# Reshaping a nanobody against a ribonuclease P protein

Our target was the protein component of ribonuclease P from Chloroflexota, part of the enzyme that trims precursor transfer RNAs.

Target sequence: MHRDLRLRKNSDFQRVRQAGKSVANQLLVLVHAANAEGQSRFGFAVGKKLGGAVERNKIKRRLREQVRLHLRANRLRGGVDVIIIARPGARGTDHNALTRALDDLIRRAGLWQGEKG

The site combined a strand and loop around target Asn25 and Gln26, a loop carrying Arg87, and a helix displaying Arg100, Asp104, Arg107 and Arg108. The binder was a nanobody, with its three variable loops, CDR1 to CDR3.

Starting sequence: DVQLVESGGGLVQAGGSLRLSCAASGFTFSKNNMYWGRQAPGKGREWVSGIFLYGGATAYASSVKGRFTISRDNAKNTLYLQMNNLKPEDTALYYCVKDKPVINLNNPDSDDNFYWGQGTQVTVSS

Numbering runs sequentially along each chain and follows no antibody scheme. All structures and binding effects here were predicted by a model, and none was measured. Each design was made from the best so far, which I'll call the incumbent, and every change was to the binder.

## Phe52→Gln + Leu105→Trp + Phe114→Gln

We begin with three hydrophobic residues. Phe52 in CDR2 lay against target Asn25, Arg100, Ala101 and Asp104. In CDR3, Leu105 touched target Ser22 and Val31, and Phe114 covered target Asn25, Gln26 and Arg87.

This design came out far behind in the prediction. It had no reliable placement on the target, so I can't single out a cause.

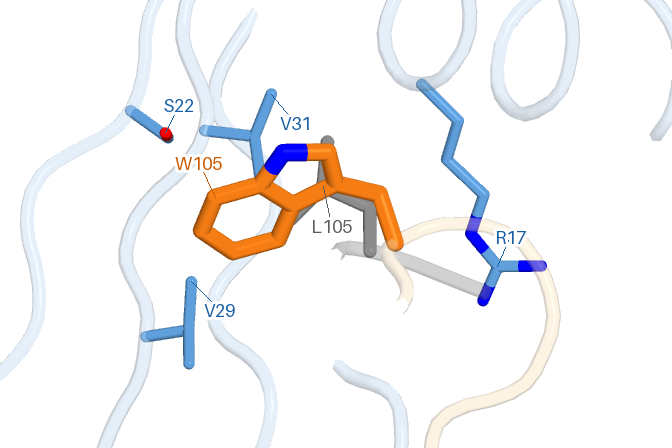
Binder Leu105→Trp is shown with the old side chain in gray, the new in orange, and target Arg17, Ser22, Val29 and Val31 in blue. Each close-up shows one of several predicted models, with close polar atoms joined by dashes; the text follows the consensus of the predictions, so the two can differ.

## Asn33→Ser + Pro101→Glu + Ser110→Asp

Asn33 in CDR1 hydrogen-bonded to target Asp104. In CDR3, Pro101 had no lasting contact, while Ser110 bonded through its backbone to target Arg87.

The result was a poorer predicted binder. Ser33 bonded to target Arg108 instead, and neither new acid found a steady partner. Losing the Arg87 bond may have hurt, though contacts also shifted elsewhere.

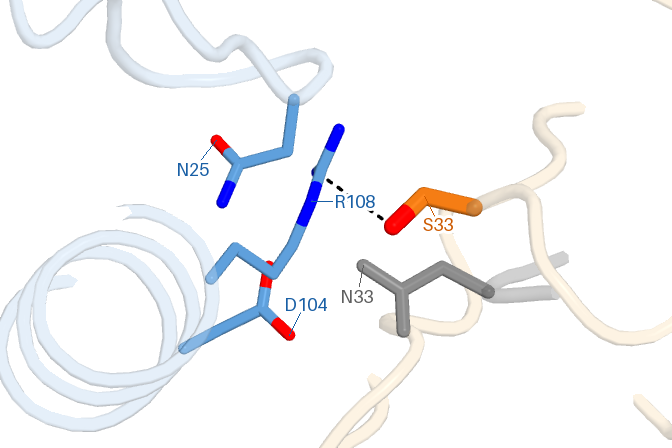
Binder Asn33→Ser appears with target Asn25, Asp104 and Arg108.

## Ala57→Trp

Ala57 in CDR2 only grazed target Arg100. With tryptophan there, the design fell far behind in the prediction, and the model could not settle on a complex. Perhaps so large a ring had no room beside the helix.

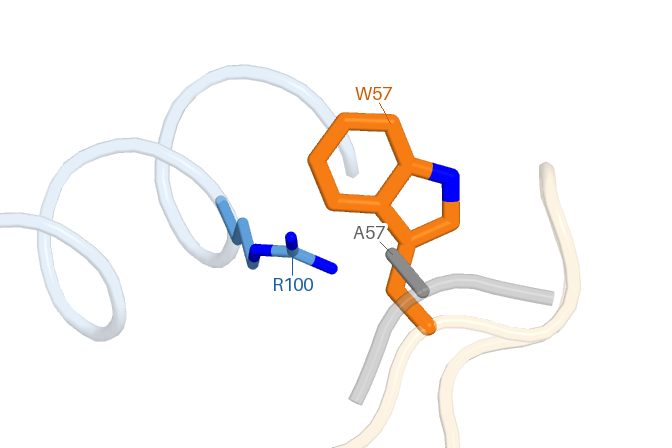
Binder Ala57→Trp appears beside target Arg100.

## Thr58→Val + Val97→Pro + Phe114→Met

The backbone of binder Thr58 bonded to target Arg100, Val97 brushed target Gln26, and Phe114 covered target Asn25, Gln26 and Arg87.

Predicted binding stayed about level, and the incumbent remained. Val58 lost the bond, and Pro97 and Met114 made no steady contact. Gains elsewhere, including binder Trp47 meeting target Gly89, may have compensated.

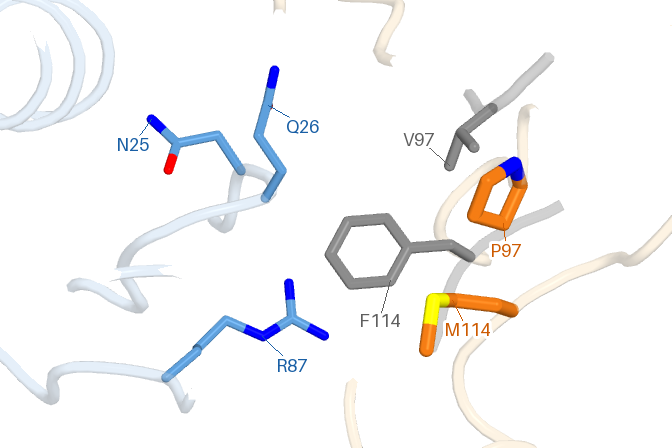
Binder Phe114→Met + Val97→Pro appears with target Asn25, Gln26 and Arg87.

## Asn33→Ser + Tyr35→Ala + Phe114→Ile

Here three side chains shrank. Asn33 had bonded to target Asp104, and both rings had rested on target Asn25 and Gln26, with Phe114 also reaching target Arg87.

This design came out ahead in the prediction and became the incumbent. Ala35 still touched target Gln26, while Ser33 and Ile114 made only glancing contacts. Binder Leu53 gained a backbone bond to target Asp104 and contact with Arg108. Less bulk may have let CDR2 settle against the helix, but no change can take sole credit.

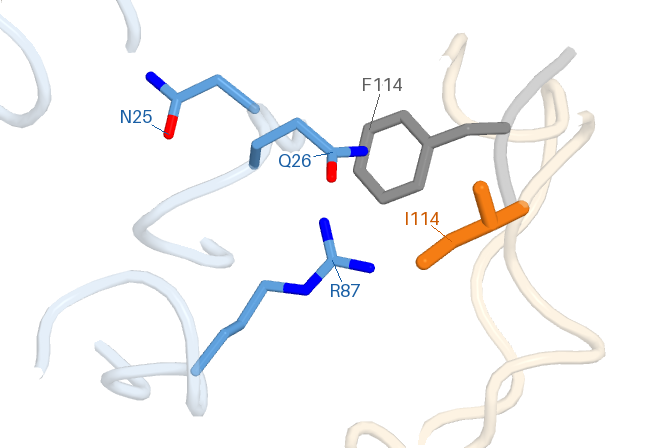
Binder Phe114→Ile appears with target Asn25, Gln26 and Arg87.

## Asp99→Asn

Asp99 in CDR3 now hydrogen-bonded to target Gln26 and formed a salt bridge with target Arg87. Asparagine kept the shape and removed the charge.

That made a far poorer predicted binder. Asn99 bonded to both old partners and to the backbone of target Ala24 and Asn25, but the salt bridge was gone. Apparently neutral hydrogen bonds could not replace a negative charge beside arginine.

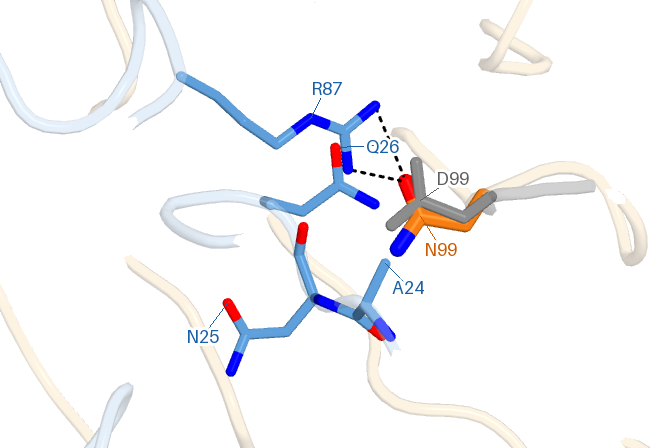
Binder Asp99→Asn appears with target Ala24, Asn25, Gln26 and Arg87.

## Gly50→Gln + Pro101→Glu

Neither Gly50 in CDR2 nor Pro101 in CDR3 had a consistent target contact. Changing them gave a better predicted binder, and both changes were carried forward.

Gln50 hydrogen-bonded to the backbone of target Gln26, Glu101 skimmed target Ser22, and binder Asp99 settled against target Ala24 and Asn25. Glutamine plausibly bridged a gap that glycine could not, although it was never tested alone.

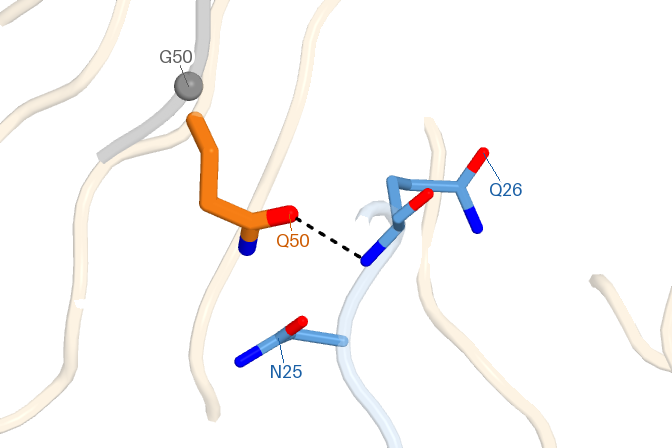
Binder Gly50→Gln appears with target Asn25 and Gln26.

## Gly55→Arg

Gly55, also in CDR2, had no regular partner on the target. The arginine version came out ahead in the prediction and took over as incumbent.

Arg55 made no steady contact either. However, its neighbour Tyr54 gained a backbone bond to target Asp104 and contact with target Trp112, while binder Ser33 lost a bond to Asp104. I would infer an indirect effect on the loop's shape.

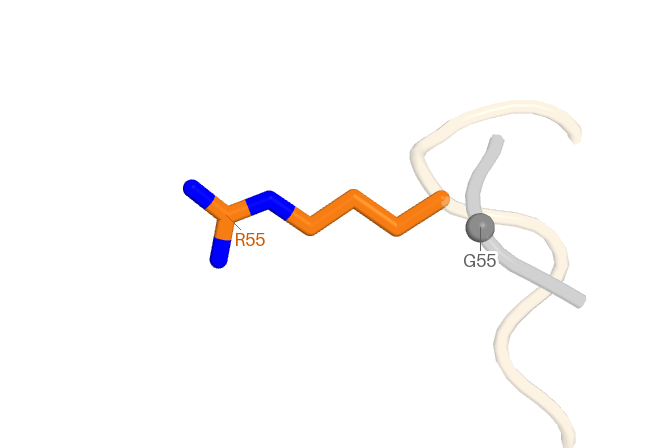
Binder Gly55→Arg is shown with no target residue near enough to draw.

## Phe52→Glu + Glu101→Tyr

Phe52 still sat among target Asn25, Arg100, Ala101 and Asp104, and binder Glu101 just reached target Ser22.

The prediction put this pair far behind, without a dependable complex. An acid replacing a ring beside target Asp104 could have cost packing and added repulsion, though the tyrosine may also have contributed.

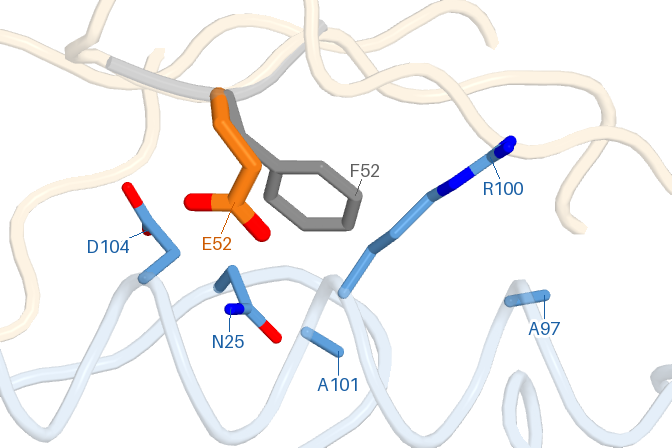
Binder Phe52→Glu is laid onto the earlier design's pose, with target Asn25, Ala97, Arg100, Ala101 and Asp104.

## Ala35→Val + Ala59→Ser + Asp109→Asn

These binder residues, one from each CDR, touched target Gln26, Ala97 and Pro88 respectively.

Together the changes produced a much poorer predicted binder, whose position on the target was uncertain. The alanines may have occupied tight spaces, but there were no reliable contacts to confirm that.

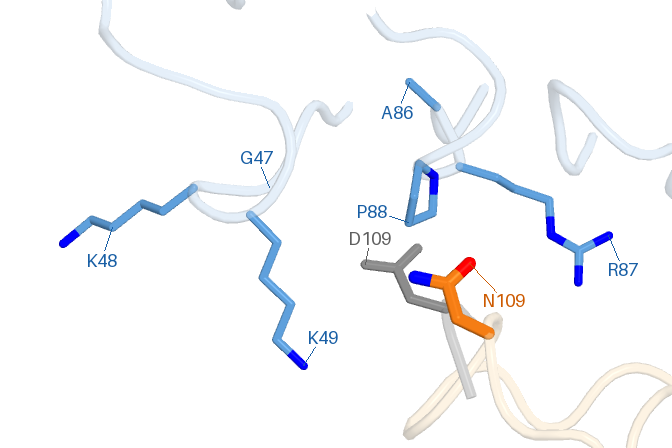
Binder Asp109→Asn appears with target Gly47, Lys48, Lys49, Ala86, Arg87 and Pro88.

## Phe52→Tyr

Now consider adding one hydroxyl to the ring that faced target Asn25, Arg100, Ala101 and Asp104.

In the prediction, this landed far behind. Tyr52 kept the same neighbours, but binder Leu53 lost its backbone bond to target Asp104. Accommodating the hydroxyl may have nudged the loop out of position.

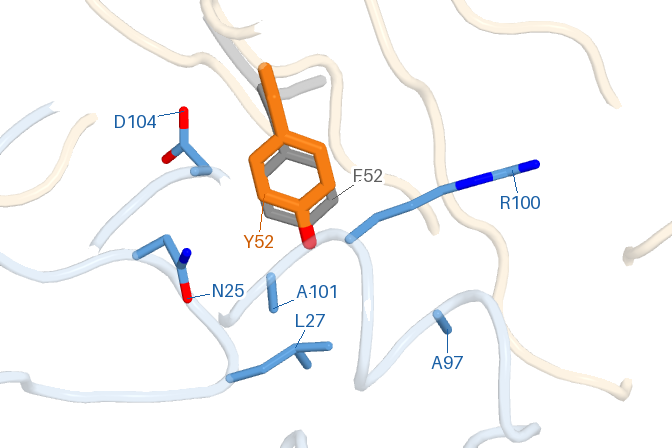
Binder Phe52→Tyr appears with target Asn25, Leu27, Ala97, Arg100, Ala101 and Asp104.

## Phe52→Leu + Leu53→Phe + Tyr54→Leu

This stretch lined the target helix. Phe52 touched target Ala101 and its surroundings, Leu53 met target Arg108, and Tyr54 lay across target Asp103, Asp104, Arg107 and Trp112.

Rearranging it gave a far poorer predicted binder. Leu52 no longer reached target Ala101, Phe53 lacked the backbone bond to target Asp104, and Leu54 missed target Trp112. Shape seemed to matter here beyond simple hydrophobicity.

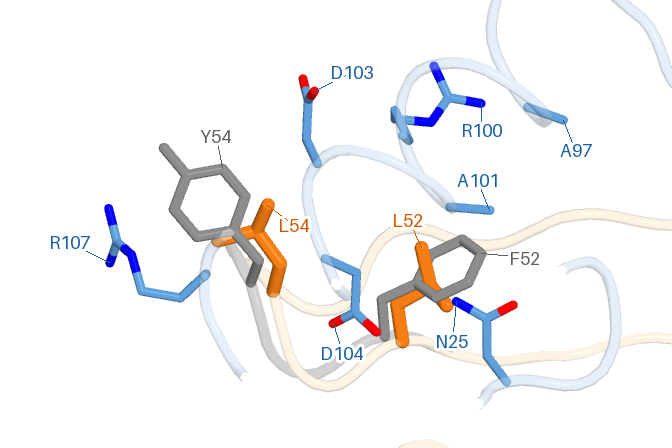
Binder Phe52→Leu + Tyr54→Leu appears with target Asn25, Ala97, Arg100, Ala101, Asp103, Asp104 and Arg107.

## Ser33→Arg + Phe52→Tyr

Ser33 lightly touched target Asn25, Asp104 and Arg108, while Phe52 lay between target Asn25 and the helix.

This design finished far behind in the prediction and could not be placed convincingly. Tyrosine alone had already been costly, so the arginine's share remained unclear.

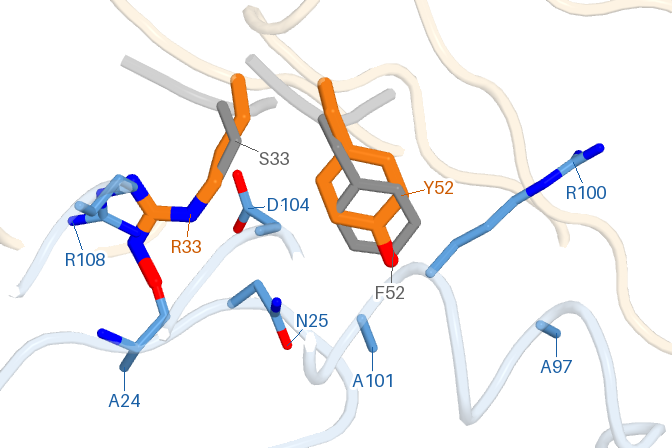
Binder Phe52→Tyr + Ser33→Arg appears with target Ala24, Asn25, Ala97, Arg100, Ala101, Asp104 and Arg108.

## Phe52→Gly

Glycine removed the side chain that contacted target Asn25, Arg100, Ala101 and Asp104. What remained was a much poorer predicted binder.

Gly52 scarcely reached target Asp104, and binder Tyr54 lost its hold on target Asp103 and Asp104. Binder Gln50 picked up some contacts, but the ring had probably both filled this space and supported the loop.

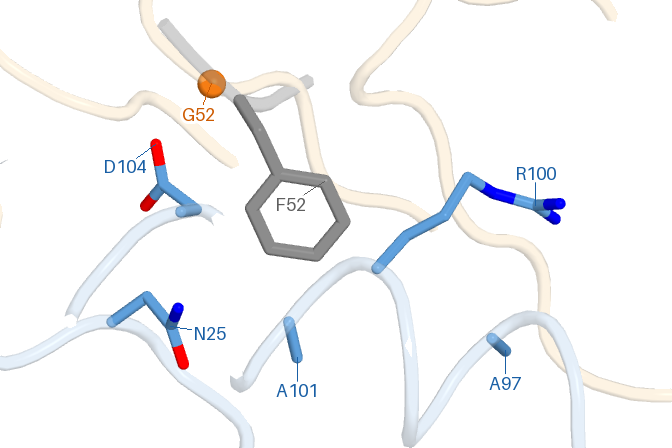
Binder Phe52→Gly appears with target Asn25, Ala97, Arg100, Ala101 and Asp104.

## Pro108→Thr + Asp109→Ser + Asn113→His

Over in CDR3, Pro108 rested on target Ile85 and bonded through its backbone to target Arg87. Asp109 touched target Pro88, and Asn113 grazed target Arg87.

The prediction left this design far behind. His113 leaned on target Arg87, but Thr108 and Ser109 had no stable contacts. Proline's rigidity may have helped hold this segment in place, though its role was not isolated.

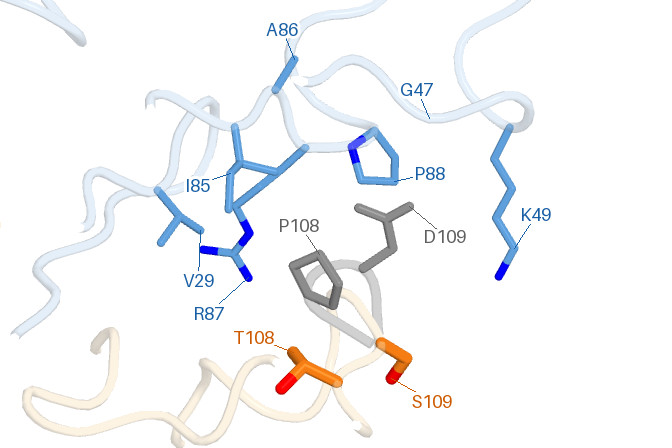
Binder Asp109→Ser + Pro108→Thr appears with target Val29, Gly47, Lys49, Ile85, Ala86, Arg87 and Pro88.

## Ser33→Ala + Tyr54→Arg + Ala59→Pro

Ser33 had only faint contacts, Tyr54 spanned target Asp103, Asp104, Arg107 and Trp112, and Ala59 met target Ala97.

This was a far poorer predicted binder, with no trustworthy structure for the complex. Arginine could have repelled target Arg107, or proline could have distorted the binder's backbone.

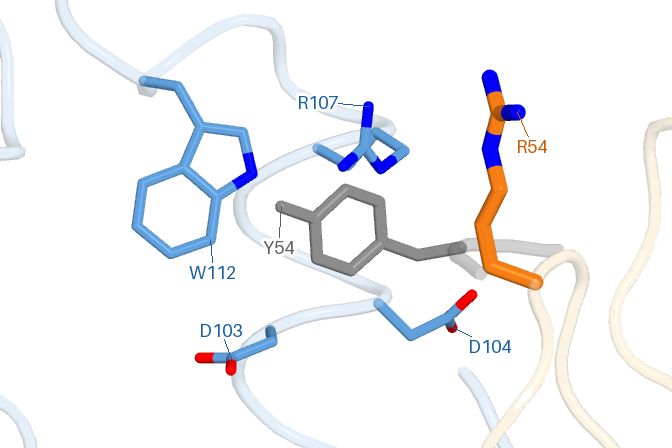
Binder Tyr54→Arg appears with target Asp103, Asp104, Arg107 and Trp112.

## Ser33→Asp

Here an acid replaced the serine that skimmed target Asn25, Asp104 and Arg108. The prediction was roughly a tie, so the incumbent stayed.

Asp33 formed a salt bridge with target Arg108 but also sat close to the negative charge of target Asp104. Attraction and repulsion plausibly cancelled.

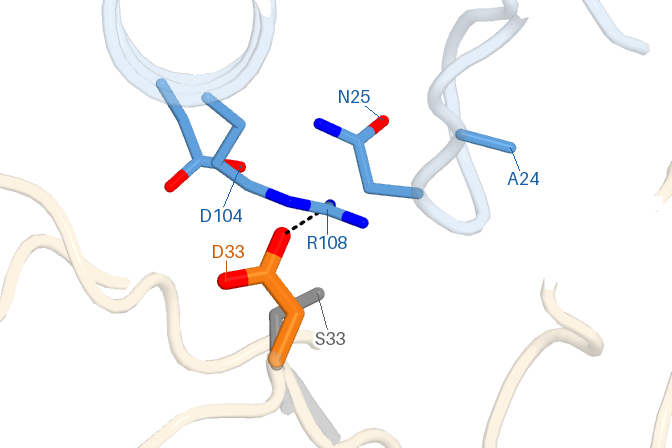
Binder Ser33→Asp appears with target Ala24, Asn25, Asp104 and Arg108.

## Leu53→Met + Ala59→Pro

Leu53 touched target Arg108 and bonded through its backbone to target Asp104, while Ala59 rested on target Ala97.

The pair came out far behind in the prediction. Both side chains kept their partners, and Pro59 added target Leu27. Yet binder positions 53 and 54 lost their backbone bonds to target Asp104, as did Thr58 to target Arg100. That suggested a displaced CDR2, which either change might have caused.

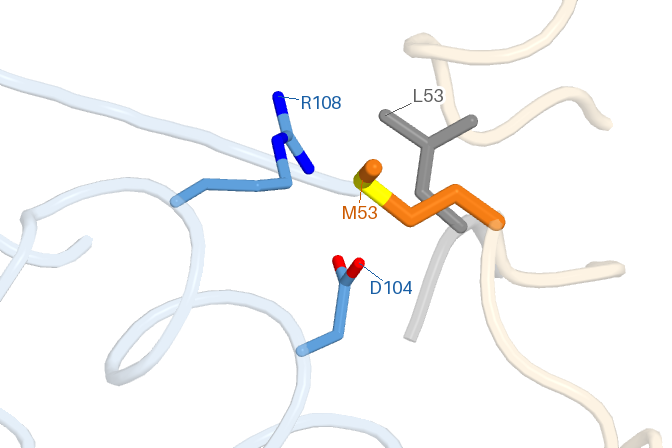
Binder Leu53→Met appears with target Asp104 and Arg108.

## Asn33→Ser + Tyr35→Ala + Gly50→Gln + Gly55→Arg + Pro101→Glu + Phe114→Ile

The best design overall carried these six changes. It was a far better predicted binder than the start, with a confidently modelled interface.

Final sequence: DVQLVESGGGLVQAGGSLRLSCAASGFTFSKNSMAWGRQAPGKGREWVSQIFLYRGATAYASSVKGRFTISRDNAKNTLYLQMNNLKPEDTALYYCVKDKEVINLNNPDSDDNIYWGQGTQVTVSS

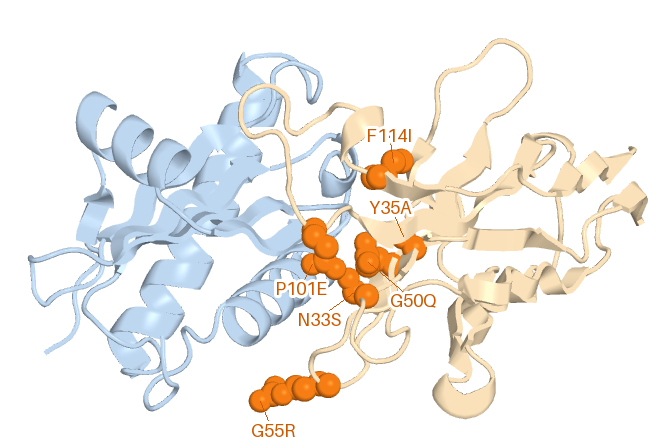
The final complex shows the target in pale blue, the binder in pale orange, and side chains that differ from the start as orange spheres.

So what did this target want? Along its helix, the predictions favored a closely fitted CDR2: phenylalanine at binder position 52, with Leu53 and Tyr54 offering their backbones to target Asp104 and their side chains to the nearby arginines. Arginine at binder position 55 seemed to help indirectly.

Around target Gln26, they favored smaller residues at binder positions 33, 35 and 114 as a group, and a hydrogen-bonding glutamine at 50, introduced with Glu101. Near target Arg87, they favored a negative charge at binder position 99 and an intact Pro108 and Asp109 segment. Binder Trp47, Ile103 and Leu105 supplied hydrophobic contacts, though none was tested alone.

The predictions argued against replacing binder Phe52, neutralizing Asp99 or putting a bulky ring at 57, and less directly against proline at 59. Above all, they favored keeping the CDR2 backbone seated against the target helix.